The target is an antitoxin Xre/MbcA/ParS-like toxin-binding domain-containing protein from bacteria: MPGAVADRLDSIKQHAGIRGREIAQLLDTTPQTVSRWQQGHVDPQPSKLQNLLTLEWLTDQLAEFFPPDQARLWLFAPHRLLGGDTPAARIQQGKHQDVLALIDQLRDGAFV

The starting binder is an antibody Fv: VH: EVQLVESGAEVKKPGSSVKVSCKASGGNFSKAVISWVRQAPGQGLEWMGRIYAGDGTTRYAQKFQGRVTITADESTSTAYMELSSLRSEDTAVYYCARSISSYKPGTLAYWGQGTTVTVSS VL: QSALTQPASVSGSLGQSVTISCTGTSSDIGAYSPVSWYQQHPGKAPNLMIYDSIRQPGVSNRFSGSKSGNTASLTISGLQAEDEADYYCSSSDSSGNPVFGGGTKLTVL

The two are predicted to dock like this:
Amino acid sequence: MPGAVADRLDSIKQHAGIRGREIAQLLDTTPQTVSRWQQGHVDPQPSKLQNLLTLEWLTDQLAEFFPPDQARLWLFAPHRLLGGDTPAARIQQGKHQDVLALIDQLRDGAFV
Amino acid sequence: EVQLVESGAEVKKPGSSVKVSCKASGGNFSKAVISWVRQAPGQGLEWMGRIYAGDGTTRYAQKFQGRVTITADESTSTAYMELSSLRSEDTAVYYCARSISSYKPGTLAYWGQGTTVTVSS
Amino acid sequence: QSALTQPASVSGSLGQSVTISCTGTSSDIGAYSPVSWYQQHPGKAPNLMIYDSIRQPGVSNRFSGSKSGNTASLTISGLQAEDEADYYCSSSDSSGNPVFGGGTKLTVL
Repeated sequence: MPGAVADRLDSIKQHAGIRGREIAQLLDTTPQTVSRWQQGHVDPQPSKLQNLLTLEWLTDQLAEFFPPDQARLWLFAPHRLLGGDTPAARIQQGKHQDVLALIDQLRDGAFV
Repeated sequence: EVQLVESGAEVKKPGSSVKVSCKASGGNFSKAVISWVRQAPGQGLEWMGRIYAGDGTTRYAQKFQGRVTITADESTSTAYMELSSLRSEDTAVYYCARSISSYKPGTLAYWGQGTTVTVSS
Repeated sequence: QSALTQPASVSGSLGQSVTISCTGTSSDIGAYSPVSWYQQHPGKAPNLMIYDSIRQPGVSNRFSGSKSGNTASLTISGLQAEDEADYYCSSSDSSGNPVFGGGTKLTVL
């Protein structure tokens, strides 16, 4: 459905305060490709769609704890529990489980 | 960690009402979305409705509209589900469950232990 | 209220793999309609295991979710005795309300 991808991209942008170029970075694609998805000109390939849905899943949860500008900072800041990697770097590497574990710790109130 | 603890088992007569409580701990209750899901003996899961605890907005499954009332009390971090005009087919385990996020209200990540309600004459 | 079809039961031997299917309409299950999987042991509450293809924290990588057409699949590899449980698929309708499959009893032989 053409509008479904656009809705998910809009949700990600609003909840994590990121733009199409940052989404492109996180999904290992180009800003032009993300723009074409947004406009409904082309559908994402299955693996990219899976990553897009995963990114939405992460940002929806992150929005529980941070307003958009702080969610963006969280995504792109080094974290001790990631050995100094950023959550964004782990997402780009396909290591979404590491980021979900960090979000789960935010729910426990254990640290940032 | 988010934890949900429900009130104890109930035995009710047909035509009466039952009110089950669900006390939440962990997380921010004002951002919680709490659903009620029931499961009759040997049967599957049936969503009844939900409440957005922060503003009291509710949504009910059509089957239960008019018989179910879901409320929340932020001061005690407790949600309630009241089902009226009970019938024998309302015999079930009633679960409360918290959504993973307010943006995915249908994805239920944290569950209470369940409350058995038996309706018998 | 159940629009999702699951087999009533499946079985498999220790160490083997099983797949549990969940079929709906294109609006229930499709490329843009994520499917969740819940595990329920007897006498216990359901436990969210998987959102589409993403495991919840702490869930073994022996569990995987996938979709093809209007069918979602939960695959459990390296079956262990504790995997014996009921498994429910779920999707959300256009209002965000959960729709559950009828459940599948997994027996480990």

The site is almost entirely helical. On the target, Trp57 lies beside an acidic stretch formed by Glu56, Asp60 and Glu64. Ala4, Val5, Leu49 and Leu53 offer a hydrophobic patch near Arg8, and Leu100, Asp104 and Arg107 add a surface near the C terminus. Binder residues are marked HC or LC for heavy or light chain and numbered sequentially along each; unmarked residues belong to the target. All the structures and outcomes here are computed, and none has been measured.

The candidate containing HC Tyr103→Phe is predicted to bind about as tightly as the starting design. In CDR-H3, the tyrosine rests against His15, Asp60 and Ala63, and phenylalanine keeps the contacts with His15 and Asp60. The hydroxyl therefore seems to add little. The starting design remains the incumbent, the best so far and the basis for the next candidate.

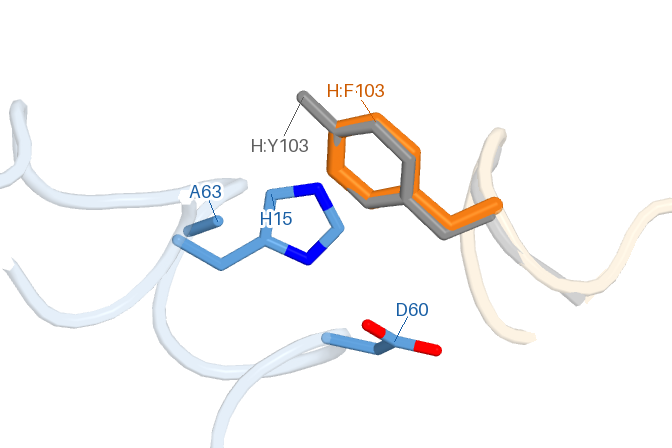
HC Tyr103→Phe is shown with the old side chain in gray, the new one in orange, and target His15, Asp60 and Ala63 in blue. The close-ups each come from a single predicted structure, whose polar contacts are dashed; the text follows the consensus of the predictions, so the two can differ.

Once HC Arg98→His/Ile100→Leu/Tyr103→Glu is made, the predicted interaction is severely undermined. In the incumbent's CDR-H3, the arginine forms a salt bridge with Glu64, and the isoleucine lies against Trp57 and Gln61. The candidate cannot be placed reliably, so any explanation is inference. Giving up a positive charge while putting a carboxylate near Asp60 probably suits this acidic surface poorly.

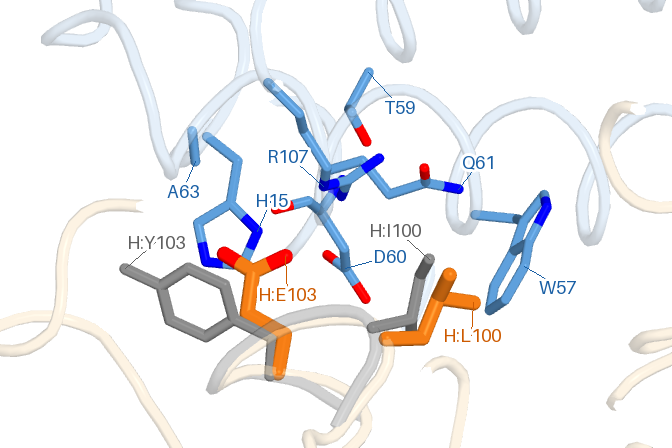
HC Ile100→Leu/Tyr103→Glu is overlaid on the incumbent's pose, near target His15, Trp57, Asp60 and Gln61.

HC Ile100→Val/HC Ser101→Gln/LC Pro57→Asn is predicted to be a major impairment. Valine shortens the side chain that meets Trp57, and glutamine adds bulk where serine only grazes Asp60, Gln61 and Glu64. In CDR-L2, asparagine replaces a proline ring that leans on Leu100 and Asp104. No dependable pose emerges, and any of these changes could be responsible.

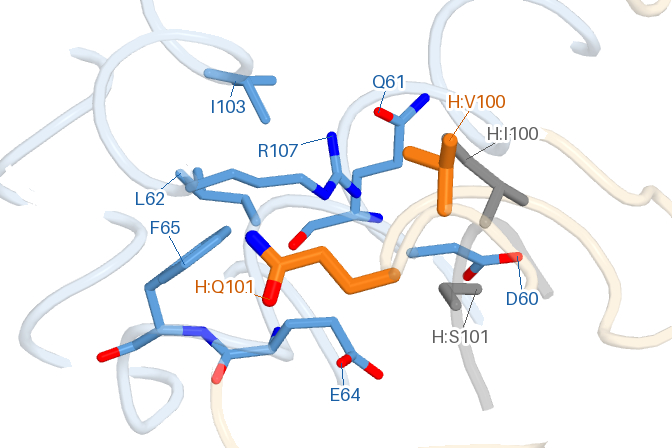
HC Ile100→Val/Ser101→Gln is overlaid on the incumbent's pose, near target Asp60, Gln61, Glu64 and Arg107.

Against the target, the HC Thr107→Ile/LC Ala31→Gly/LC Ser53→Gly variant is computed to perform far worse than the incumbent. The CDR-H3 threonine touches Trp57, the CDR-L1 alanine brushes Leu49 and Leu53, and the CDR-L2 serine hydrogen-bonds to Gln50. The new contacts are too uncertain to describe. The glycines may loosen their loops, though their effect cannot be separated from that of the larger isoleucine.

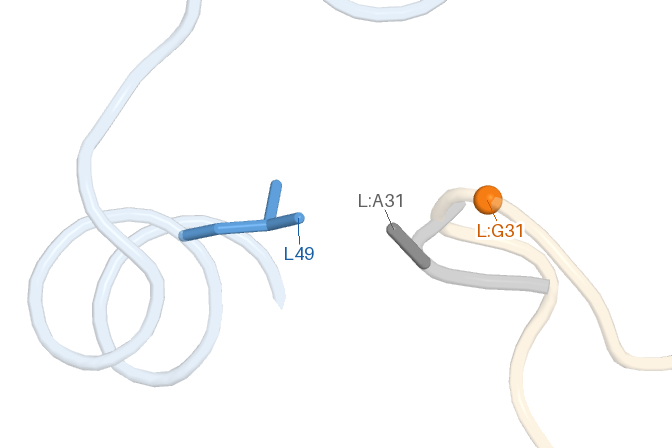
LC Ala31→Gly is overlaid on the incumbent's pose, beside target Leu49.

Prediction places HC Lys31→Arg/Tyr103→Thr/Lys104→Arg below the incumbent. In CDR-H1, HC Arg31 keeps the lysine's hydrogen bond to the Glu64 backbone but loses its packing there. HC Thr103 hydrogen-bonds to Asp60 in place of the ring's broader contact, while HC Arg104 preserves the salt bridges to Glu56 and Asp60. Nearby, HC Ser101 gains a hydrogen bond to Asp60, but HC Arg98 loses its salt bridge and HC Ile100 its backbone hydrogen bond to Arg107. The new polar contacts apparently fail to cover these losses.

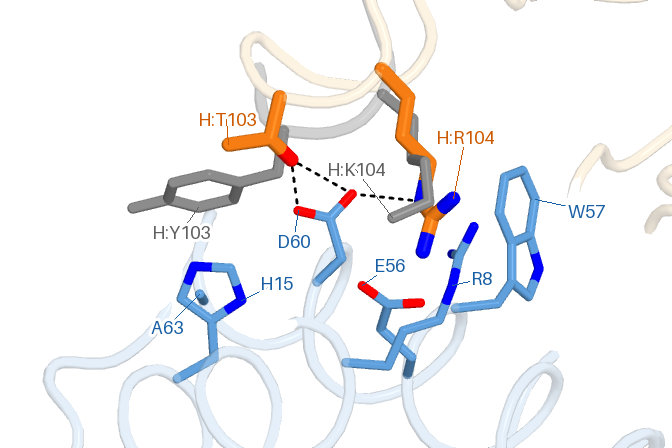
HC Tyr103→Thr/Lys104→Arg is shown with target Arg8, His15, Glu56, Trp57 and Asp60.

The sequence containing HC Tyr110→Trp is predicted to bind more tightly. At the end of CDR-H3, tyrosine both lies against Arg107 and hydrogen-bonds to it, whereas tryptophan retains only the packing. A broad, electron-rich indole is a good partner for arginine, which plausibly outweighs the lost bond. This candidate becomes the incumbent.

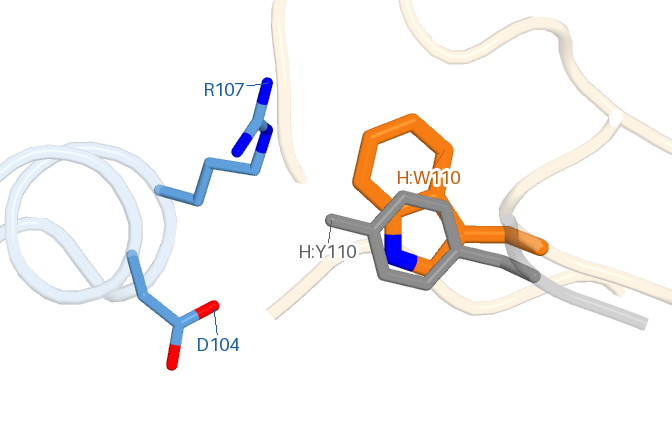
HC Tyr110→Trp is shown beside target Asp104 and Arg107.

Once HC Ser101→Ala is made, the modelled interaction is greatly weakened. In the incumbent this CDR-H3 serine sits against Asp60; with alanine, the binder has no trustworthy placement. The hydroxyl may suit the acidic surroundings or help shape the loop, but the old contact alone does not explain so large an effect.

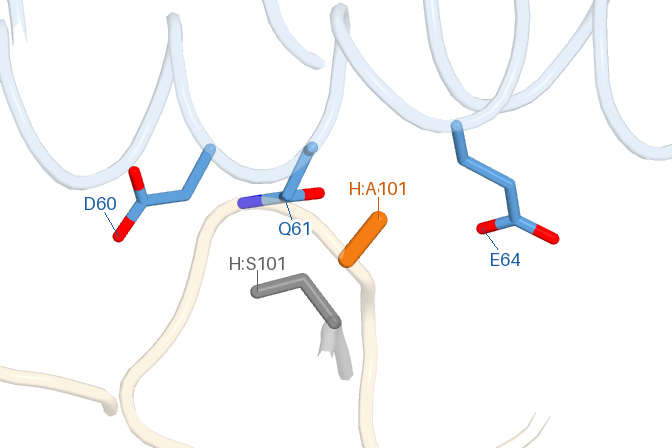
HC Ser101→Ala is overlaid on the incumbent's pose, near target Asp60, Gln61 and Glu64.

HC Tyr103→His/LC Tyr32→Met/LC Tyr51→Thr is a predicted improvement. Histidine keeps a ring against His15 and Asp60 and adds hydrogen bonds to both. In CDR-L1, methionine retains the tyrosine's contacts with Met1, Ala4, Val5 and Leu49, along with its backbone hydrogen bond to Arg8. It also nestles against Arg8 and Leu53, suggesting that a flexible nonpolar chain follows this patch better than a rigid ring.

In the framework, LC Thr51 still touches Trp57, now joined by LC Ile54. HC Gly27 gains a backbone hydrogen bond with Arg107 and HC Ser101 a hydrogen bond to Asp60, while HC Lys31 loses its bond to Glu64 and LC Pro34 leaves Leu53. No one replacement can take the credit here, and all three pass into the new incumbent.

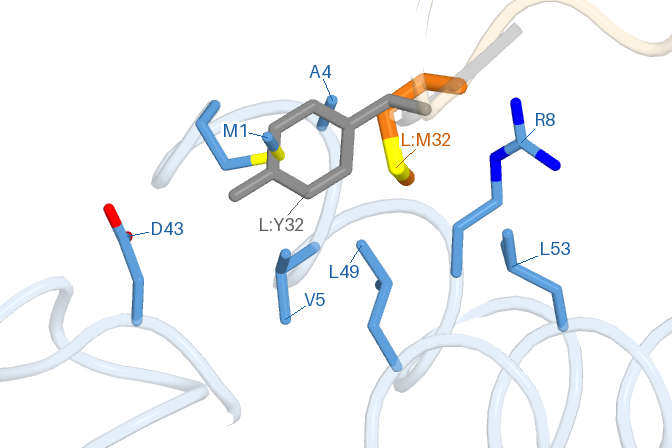
LC Tyr32→Met is shown among target Met1, Ala4, Val5, Arg8, Leu49 and Leu53.

Against the target, the HC Asn28→Ile variant is expected to perform better than the incumbent. This CDR-H1 position keeps its backbone hydrogen bond to Glu64, and the new side chain settles against Glu64 and Phe65. HC Ser101 meanwhile trades its hydrogen bond to Asp60 for packing. The likely gain is nonpolar contact that asparagine did not supply, and the isoleucine is carried forward.

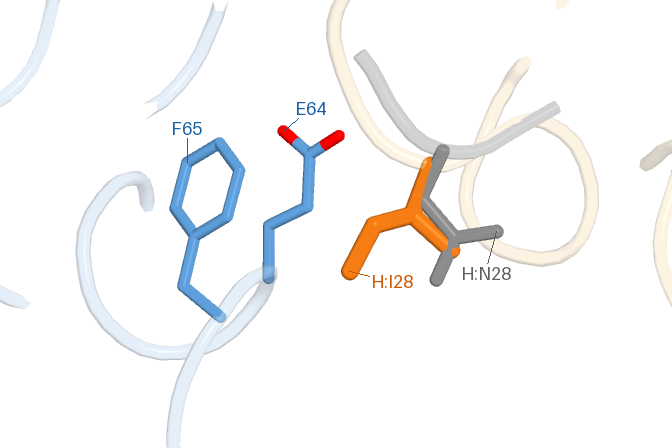
HC Asn28→Ile is shown beside target Glu64 and Phe65.

The HC Ile28→Tyr/HC Lys31→His/LC Met32→Thr form performs far worse than the incumbent in the prediction. Tyrosine reaches Phe65 but lets go of Glu64, and histidine exchanges the lysine's packing on Glu64 for a hydrogen bond to that residue's backbone. The short threonine keeps only Leu53 of the methionine's partners. HC Ser101 and HC Ser102 pick up contacts with Glu64, but the HC Arg98 salt bridge disappears. Both the uncovered hydrophobic patch and the rearrangement around Glu64 probably contribute.

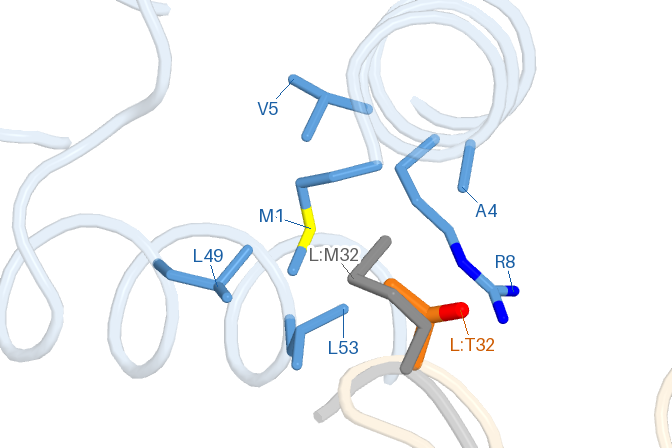
LC Met32→Thr is shown among target Met1, Ala4, Val5, Arg8, Leu49 and Leu53.

Modelling places HC Gly27→Glu/HC Trp110→Lys/LC Met32→Gln far below the incumbent. Both heavy-chain positions lose their hold on Arg107, and a lysine would bring like charge toward that arginine. Glutamine hydrogen-bonds to Arg8 but, though close to methionine in size, reproduces none of its packing. HC Ile28 and HC Lys31 also part from Glu64, so the damage cannot be assigned to one site.

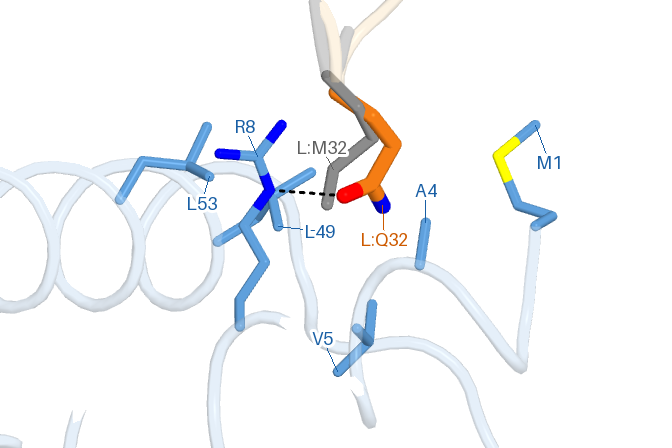
LC Met32→Gln is shown among target Met1, Ala4, Val5, Arg8, Leu49 and Leu53.

The candidate containing LC Thr51→Tyr is predicted to bind more loosely. This restores the starting framework residue and shows that threonine is preferred in the present background. Either side chain touches Trp57, so the local contact does not explain the difference. With tyrosine, however, HC Ile28 loses Glu64, which suggests that extra bulk here shifts how the whole Fv sits.

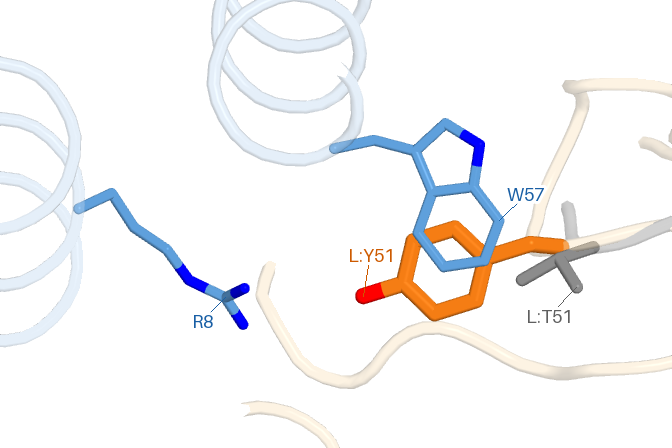
LC Thr51→Tyr is shown with target Arg8 and Trp57.

Once HC Lys31→Arg/HC Trp110→Tyr/LC Ala31→Gly is made, the computed interaction is sharply undermined. Arginine bonds to the Glu64 backbone instead of resting against the residue, tyrosine still meets Arg107, and glycine gives up the alanine's faint contact with Leu49 and Leu53. HC Ser101 and HC Ser102 again engage Glu64, while HC Ile28 loses both Glu64 and Phe65. Undoing the favorable tryptophan probably accounts for part of the drop, and the disturbed CDR-H1 contacts may add to it.

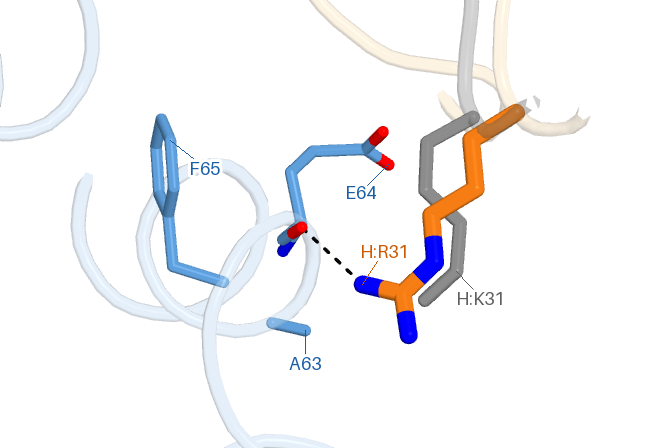
HC Lys31→Arg is shown beside target Ala63, Glu64 and Phe65.

HC Lys104→Asp/LC Ala31→Tyr/LC Arg55→His amounts to a large predicted impairment. The CDR-H3 lysine pairs with Glu56 and Asp60, whereas aspartate merely skims Trp57. Tyrosine gains firmer contact with Leu49, but in CDR-L2 histidine loses the backbone hydrogen bond to Gln97. The charge reversal is the likeliest cause, though it is not tested alone: it removes a like-charge approach to Arg8 but puts an acid where two target acids had a positive partner.

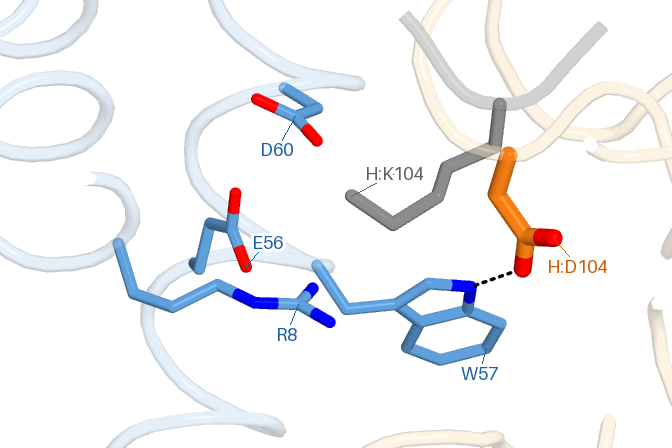
HC Lys104→Asp is shown with target Arg8, Glu56, Trp57 and Asp60.

The best design overall carries HC Asn28→Ile/Tyr103→His/Tyr110→Trp and LC Tyr32→Met/Tyr51→Thr. Its interface is modelled with confidence, and it is predicted to bind far better than the start. Its sequence is: VH: EVQLVESGAEVKKPGSSVKVSCKASGGIFSKAVISWVRQAPGQGLEWMGRIYAGDGTTRYAQKFQGRVTITADESTSTAYMELSSLRSEDTAVYYCARSISSHKPGTLAWWGQGTTVTVSS VL: QSALTQPASVSGSLGQSVTISCTGTSSDIGAMSPVSWYQQHPGKAPNLMITDSIRQPGVSNRFSGSKSGNTASLTISGLQAEDEADYYCSSSDSSGNPVFGGGTKLTVL

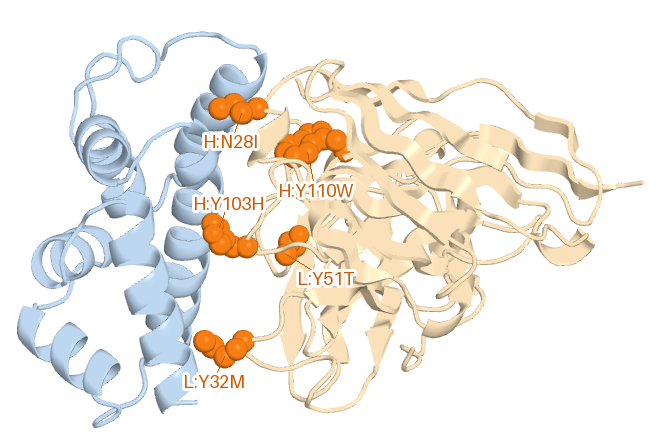
The whole final complex is shown with the target in pale blue, the binder in pale orange, and side chains that differ from the start as orange spheres.

The predictions favor a binder that meets the target's acidic stretch with positive charge, HC Arg98 at Glu64 and HC Lys104 at Glu56 and Asp60. Between these, they favor a small polar serine at HC 101 and a ring at HC 103, where histidine can also hydrogen-bond to His15. Trp57 is best surrounded by modest, branched side chains: HC Ile100, HC Thr107, LC Thr51 and LC Ile54. Elsewhere the preference is for packing, with a large aromatic at HC 110 against Arg107, an aliphatic residue at HC 28 against Glu64 and Phe65, and a flexible hydrophobe at LC 32 across the patch around Val5 and Leu49.

Single replacements support HC Trp110 and HC Ile28, and they argue against alanine at HC 101 or tyrosine at LC 51. Less directly, since these changes come only in combination, the predictions discourage acidic residues facing Asp60, short or polar side chains at LC 32, and new glycines in the light-chain loops. They also suggest avoiding trades that gain a hydrogen bond at the cost of established packing or a salt bridge.